Q: The target is a DUF2314 domain-containing protein from Brachybacterium, possibly just one domain of it, and the binder is a nanobody.

Target: MRRREKRIPRWKRAEALHLVDVDERHREHPETFGILPLEQRRGAAVGDAVKLIWEEPLSDRGERLWVQVTAKEADRLTGYIDNDPVDLAGLLSADQVVEFGPEHIAQIWEG

Starting nanobody: QVQLQESGGGLVQPGGSLRLSCAASGTPIRRRSMGWYRQAPGKERELVASISLFRSPKYAESVEGRFTISRDNVKNTLYLQMNSLKPEDTAMYYCRDKVTDSWGQGTQVTVSS

Folding the sequences together gives this model.
Amino acid sequence: MRRREKRIPRWKRAEALHLVDVDERHREHPETFGILPLEQRRGAAVGDAVKLIWEEPLSDRGERLWVQVTAKEADRLTGYIDNDPVDLAGLLSADQVVEFGPEHIAQIWEG
Amino acid sequence: QVQLQESGGGLVQPGGSLRLSCAASGTPIRRRSMGWYRQAPGKERELVASISLFRSPKYAESVEGRFTISRDNVKNTLYLQMNSLKPEDTAMYYCRDKVTDSWGQGTQVTVSS
Repeated sequence: MRRREKRIPRWKRAEALHLVDVDERHREHPETFGILPLEQRRGAAVGDAVKLIWEEPLSDRGERLWVQVTAKEADRLTGYIDNDPVDLAGLLSADQVVEFGPEHIAQIWEG
Repeated sequence: QVQLQESGGGLVQPGGSLRLSCAASGTPIRRRSMGWYRQAPGKERELVASISLFRSPKYAESVEGRFTISRDNVKNTLYLQMNSLKPEDTAMYYCRDKVTDSWGQGTQVTVSS
């Protein structure tokens, strides 16, 4: 009898899904995880594209996705995912609206 | 603040072609998710084609293979090339900038024998 592999339900995977805090990740991995200066990240504006990182620890998966910024109020940004997710397909979708802050901005697209 | 102006609509016979233009001003469109929408009388506005920075162009099933969305970053203009037009394509066509949710005034396309 084969050992039954555990499968994690989609709803439980969705609950564990989160944006990576790049300040925290840089503190944990300073030599391998680069970071933009905070002032540059706070400069992201409506019409910019920014890269965010999602991780889903229950399935040991993550993905970096581009987000088009559509609104900003102080340090609260809103945008939509402008990639077709691959590794996190089924948990994230293109055009999905997301909210984030400068602590989540891994990259700003420079054109 | 982006401003959008559509042109290129008109009356055409079934099987014909038209190219719609959406001239944008106020900001470059090269970084924008944009699209063409249409609304026939008595129907809801529907997506026809969209283009974005990081995704392949997307088309409504009813126009796939017949319509092509593109943009000219020098002229700051979005295009919709419409080939093999059918009476069912008759509608007001609108250009949209998804980032600011801005719309143009529309251009009428009428396909009639």

Where do they meet?

A: On a surface of strands and loops. Numbered sequentially along each chain, it includes the target's aromatic W66, Y80 and W109 and acidic D48, D82, D84 and D95. The structures are computed, and every effect comes from comparing predicted interfaces, with nothing measured. Each variant is made from the incumbent, the best design so far, and judged against it.

Q: The nanobody's S52, in CDR2, hydrogen-bonds to the target's D82. What does S52H do?

A: The modelled interface improves, and H52 is kept. Histidine only grazes D82, and the nanobody's R55 loses contact with target N83. The contacts don't explain the gain.

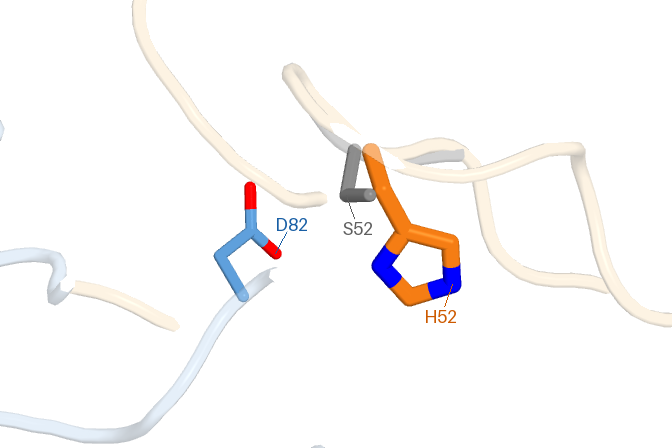
S52H beside target D82, with the old side chain gray, the new one orange and target residues blue. Throughout, dashed lines are the polar contacts of just the one model drawn; the text follows the consensus of the predictions, so the two can differ.

Q: V99 in CDR3 brushes the target's V46, G47, Q68, V69, T70 and Y80. What about V99W?

A: The modelled interaction gets much weaker. Tryptophan presses against V46, G47 and T70, and the nanobody's R55 gains a salt bridge to target D82, but the large ring may be too bulky here.

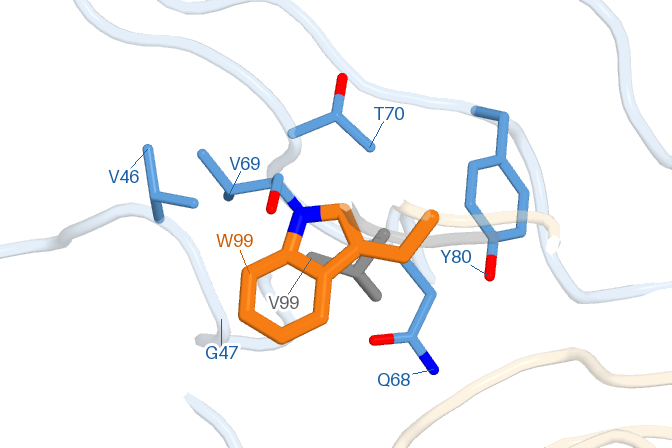
V99W with target V46, G47, Q68, V69, T70 and Y80.

Q: Next come I29V and L53V together. I29 in CDR1 has no consistent target contact, while L53 in CDR2 touches target W109 and hydrogen-bonds to D82 through its backbone.

A: The modelled interface improves, so both join the incumbent. V29 stays clear of the target, V53 preserves leucine's contacts, and the nanobody's R55 gains a salt bridge to D82. Smaller side chains may let the loops settle, though neither substitution can be credited alone.

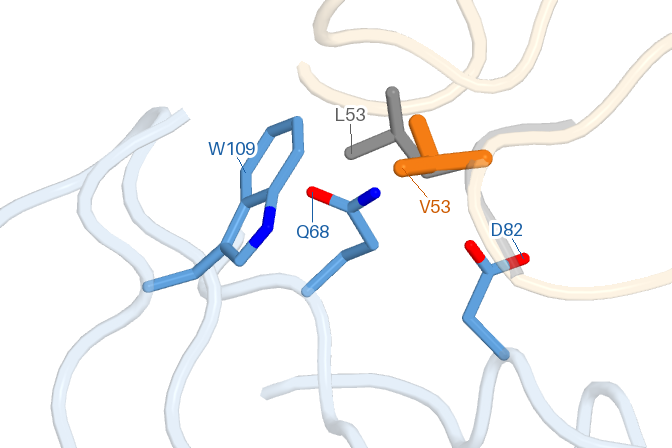
L53V with target Q68, D82 and W109.

Q: F54 in CDR2 rests against the target's A49, W66, D82 and W109, with a backbone hydrogen bond to D82. How does F54P fare?

A: The modelled interface deteriorates sharply, and the nanobody cannot be placed reliably. Proline lacks both the aromatic ring and a backbone NH, and either loss could matter.

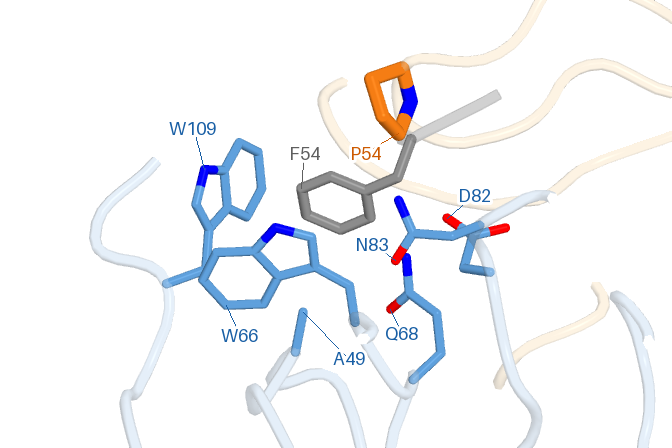
F54P laid onto the earlier design's pose, with target A49, W66, D82 and W109.

Q: And F54R, replacing that same ring beside the target's tryptophans?

A: The modelled interaction becomes far weaker. Arginine touches target W66 and forms a salt bridge with D82, but misses A49 and W109, while the nanobody's V53 loses its D82 and W109 contacts. An ion pair apparently cannot replace the nonpolar packing.

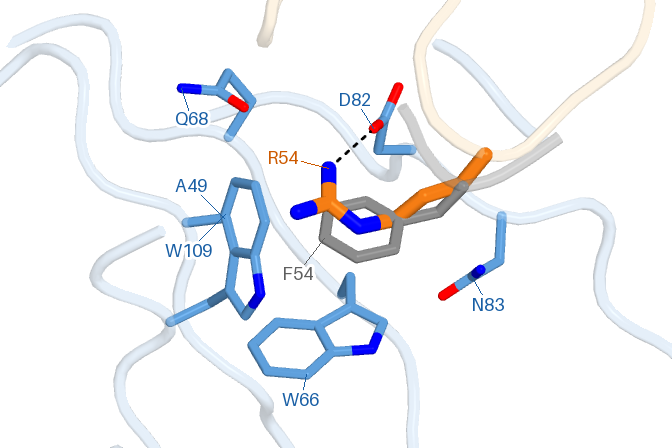
F54R with target A49, W66, D82 and W109.

Q: What if F54M replaces that ring while V99L changes the valine skimming target V46 and T70?

A: The modelled interface deteriorates badly, with no dependable placement. Flexible methionine may be a poor substitute for a flat ring, but leucine could share the blame.

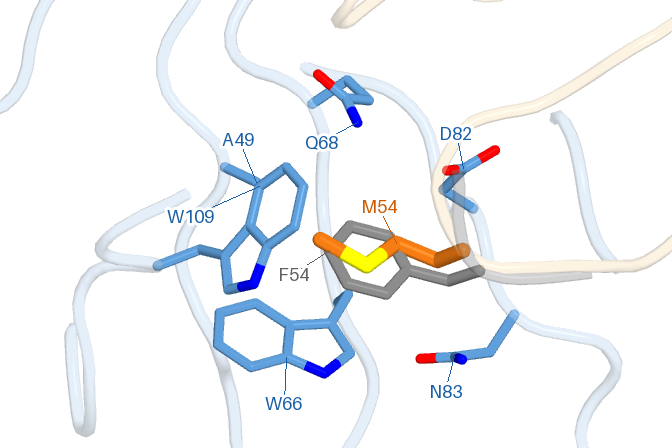
F54M with target A49, W66, D82 and W109.

Q: R30 in CDR1 grazes target W109, which F54 also contacts. What happens with R30H plus F54N?

A: A much weaker modelled interaction results, again with an uncertain pose. Small, polar asparagine seems ill suited to the target's tryptophans, although its effect is not separated from histidine's.

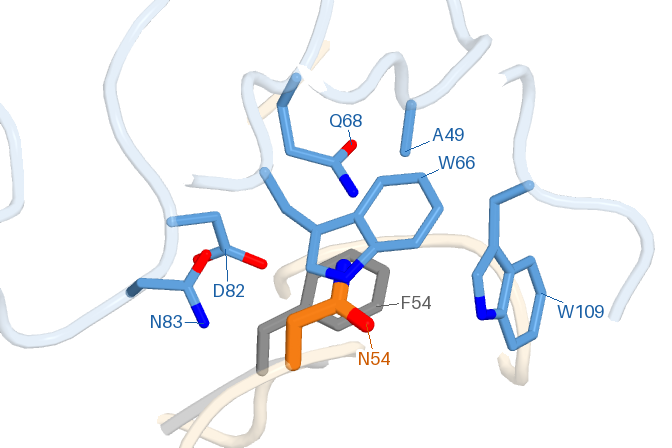
F54N with target A49, W66, D82 and W109.

Q: How about F54L alone, at the contact with target A49, W66 and W109?

A: The modelled interface deteriorates severely, and no trustworthy pose emerges. Leucine is hydrophobic too, which suggests that the ring's size or shape matters.

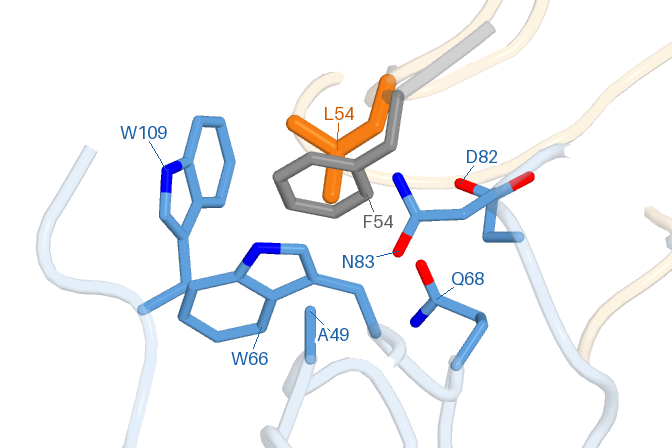
F54L with target A49, W66, D82 and W109.

Q: S33 in CDR1 lies against target Y80 and hydrogen-bonds to it and D82. What does S33G do?

A: The modelled interaction gets stronger, and G33 is carried forward. Its backbone hydrogen-bonds to Y80, and the nanobody's K98 now nestles against its salt-bridge partner, target D95. Removing the side chain may allow a closer approach.

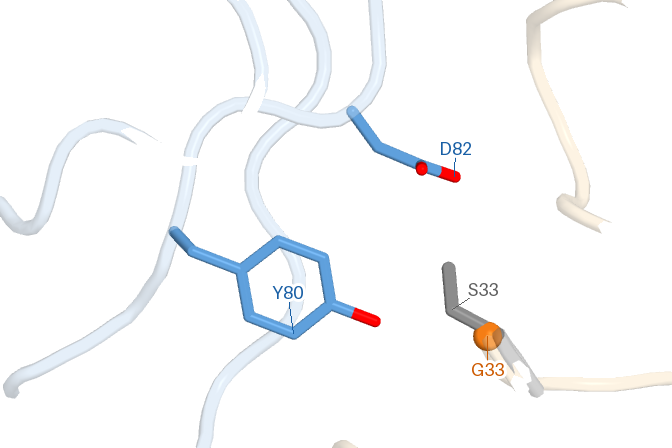
S33G with target Y80 and D82.

Q: Next door, R32 lightly touches target G47, Q68 and Y80. What about R32N?

A: The modelled interface is about the same, so the incumbent stands. Asparagine still skims G47 and Q68. The nanobody's R31 and G33 gain backbone hydrogen bonds to Q68, R55 trades target D82 for D84 as a salt-bridge partner, and K98 fits less closely against D95. These shifts may cancel.

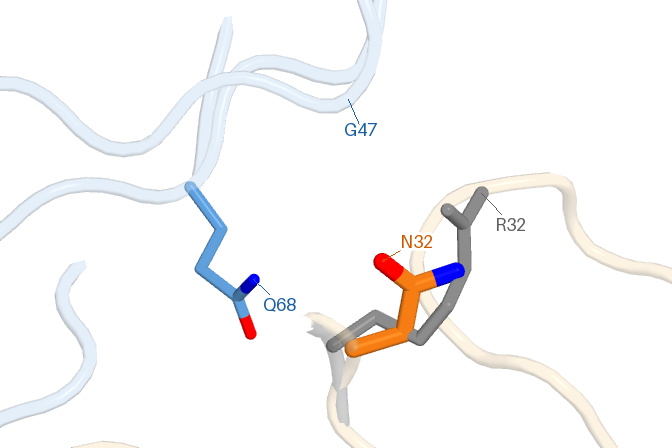
R32N with target G47 and Q68.

Q: And R32N, at that light contact, with P28L, at a CDR1 proline lacking any lasting target contact?

A: The modelled interaction hardly changes, and neither is kept. L28 stays off the target, N32 remains peripheral, and the backbone bonds to target Q68 reappear. Both positions seem to tolerate these changes.

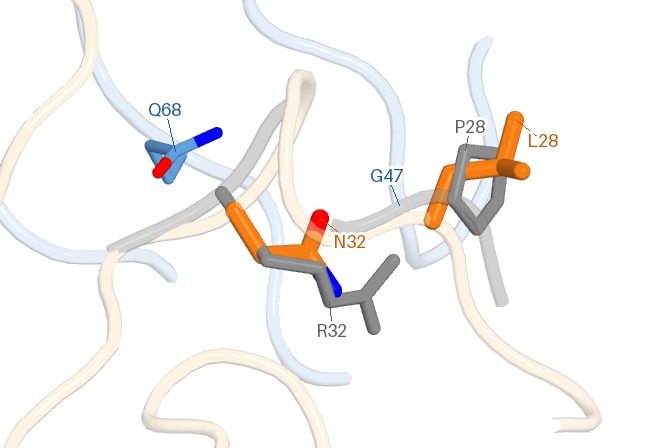
R32N and P28L with target G47 and Q68.

Q: With G33 present, F54 keeps its contacts and also has a backbone hydrogen bond to target N83. What does F54L do in this setting?

A: The modelled interaction again gets much weaker. Leucine reaches target W66 and W109 and keeps the backbone bond to D82, but loses A49 and N83. The nanobody's R31 also loses its salt bridge to target D48, so an altered fit here may disturb CDR1.

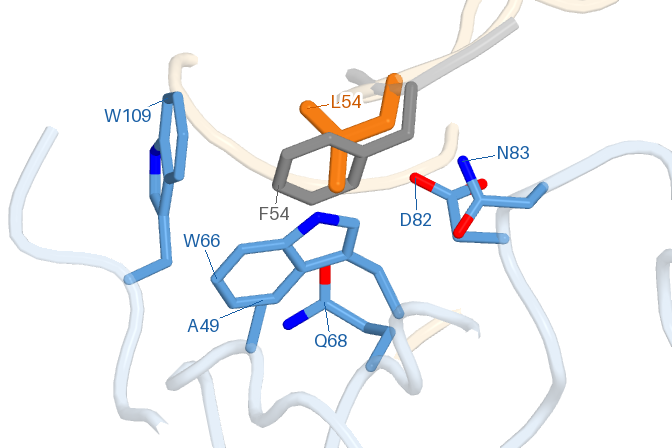
F54L with target A49, W66, D82, N83 and W109.

Q: S56 in CDR2 makes no regular contact with the target. What about S56D?

A: The modelled interface is essentially unchanged, and serine stays. Aspartate makes no regular contact either, probably sitting too far away for the acidic site to repel it.

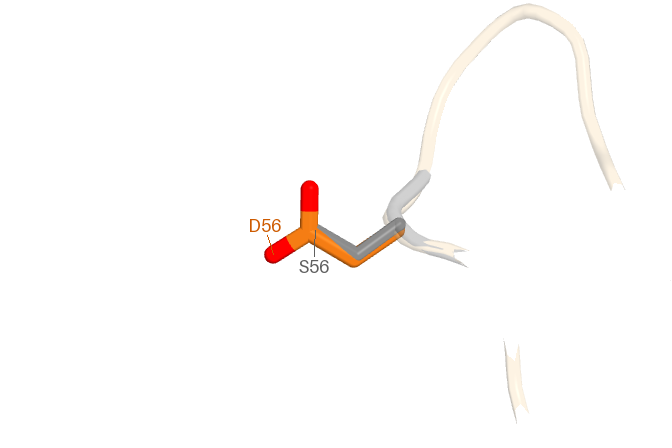
S56D, with no target residue close enough to be drawn.

Q: R31 in CDR1 forms a salt bridge with target D48 and leans on W109, while H52 grazes D82. How do R31F and H52V fare together?

A: The modelled interface deteriorates greatly. F31 touches target W109 and G111 and bonds to Q68 through its backbone, while V52 rests against D82. The D48 salt bridge is gone, as is the one from the nanobody's R55 to D82. Those losses plausibly outweigh the new packing.

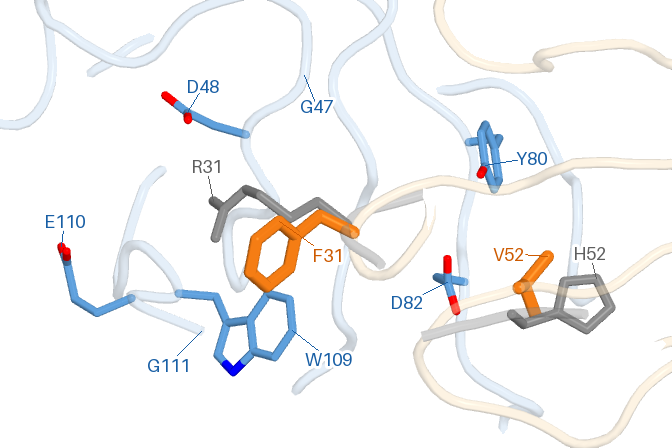
R31F and H52V with target D48, D82, W109 and G111.

Q: What does F54V do to the ring's contact with target A49, W66 and W109?

A: The modelled interaction gets weaker, though less drastically than with leucine. Valine touches W66, D82, N83 and W109 but misses A49, and the nanobody loses its R31 salt bridge and its G33 bond to target Y80. New contacts with target Q68 may soften the loss.

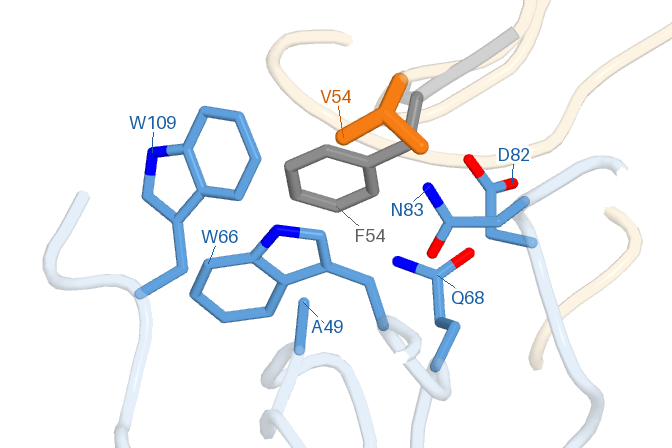
F54V with target A49, W66, D82, N83 and W109.

Q: G33 bonds to target Y80 through its backbone, as V53 does to D82 while touching W109. What about G33A with V53P?

A: The modelled interface deteriorates heavily. A33 touches Y80 without the hydrogen bond, and P53 retains only W109. The nanobody's H52 gains a bond to D82, but the backbones of both 53 and 54 lose theirs. Proline's missing NH is a likely cause, though alanine may contribute.

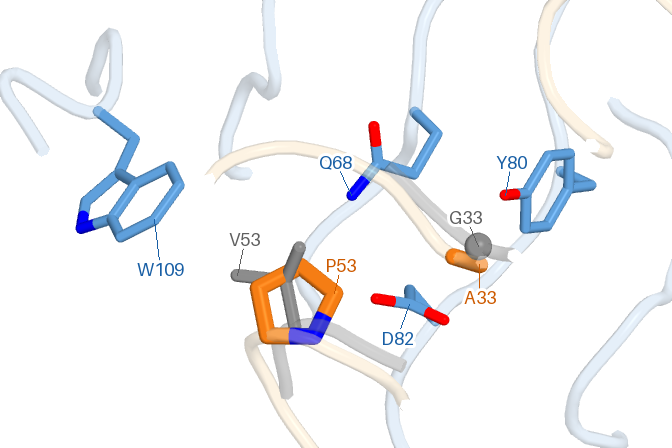
V53P and G33A with target Q68, Y80, D82 and W109.

Q: Take R31Y with R32K, changing the arginine on target D48 and W109 and its neighbour near G47, Q68 and Y80.

A: The modelled interaction ends up far weaker. Y31 retains W109 and makes a backbone bond to Q68, while K32 just brushes Q68 and Y80. Since position 32 tolerates asparagine, the lost D48 salt bridge is the likelier cause.

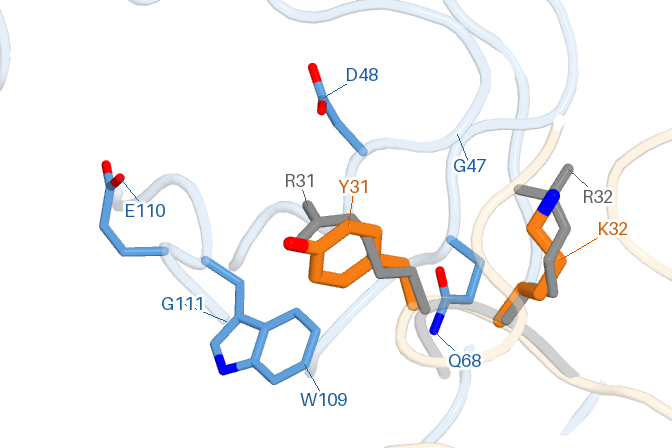
R31Y and R32K with target G47, D48, Q68 and W109.

Q: And R31W with V53T? Both old residues touch target W109, with R31 paired to D48 and V53 bonded to D82.

A: The modelled interface deteriorates. W31 finds no stable contact, while T53 keeps the backbone bond to D82 and adds a hydrogen bond to target Q68 but leaves W109. That new bond apparently cannot make up for losing D48 and W109.

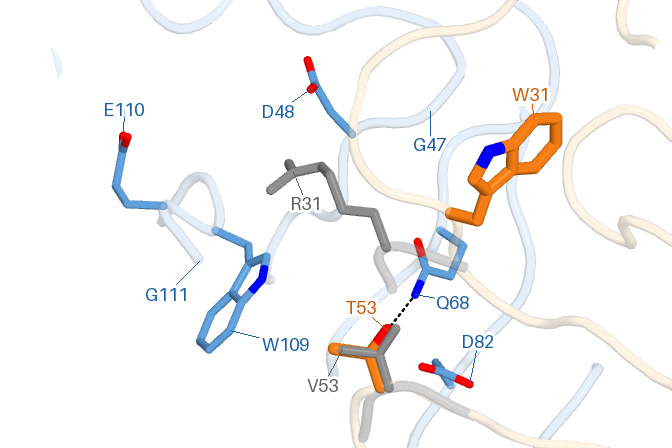
V53T and R31W with target D48, Q68, D82 and W109.

Q: What about R32K with F54D, changing the light touch near target Q68 and the ring against A49, W66, D82 and W109?

A: The modelled interaction gets very much weaker. K32 grazes Q68 and W109, and D54 retains only W66. The nanobody's G33 also loses its bond to target Y80. A carboxylate probably suits neither the nonpolar patch nor nearby D82, though lysine's share is unknown.

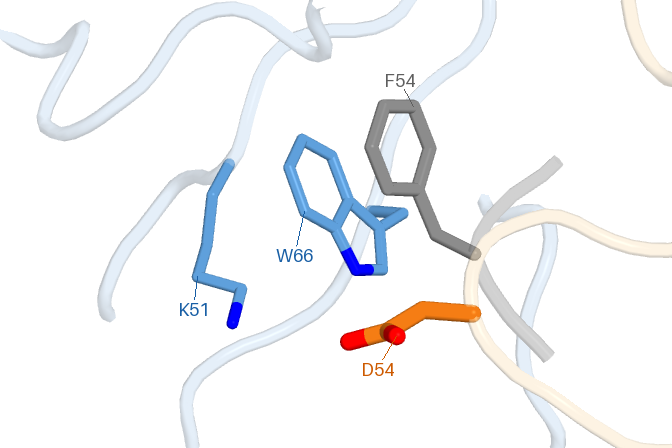
F54D with target K51 and W66, the old binder laid onto the new pose.

Q: Which design comes out best?

A: The one carrying I29V, S33G, S52H and L53V. Its modelled interface improves greatly on the start and is predicted with confidence.

Final nanobody: QVQLQESGGGLVQPGGSLRLSCAASGTPVRRRGMGWYRQAPGKERELVASIHVFRSPKYAESVEGRFTISRDNVKNTLYLQMNSLKPEDTAMYYCRDKVTDSWGQGTQVTVSS

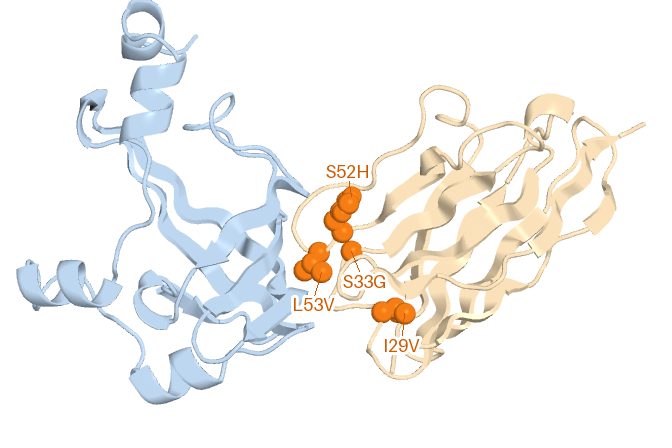
The final complex, with the target pale blue, the nanobody pale orange and side chains that differ from the start as orange spheres.

Q: What does this target want from a binder?

A: The predictions favor phenylalanine at binder position 54, against target A49, W66 and W109, with the backbones of 53 and 54 hydrogen-bonding to D82. Around that core they favor positive side chains meeting the target's acids: R31 with D48, R55 with D82 and D95, and K98 with D95. The last two are supported by contacts alone, since neither is substituted. Glycine suits position 33 beside target Y80, histidine suits 52, and valine works at 53, introduced alongside V29. Positions 28, 32 and 56 show some tolerance.

The predictions argue against nonaromatic residues at 54 and tryptophan at 99. On evidence from paired substitutions only, they also disfavor proline at 53 and trading R31's charge for an aromatic ring.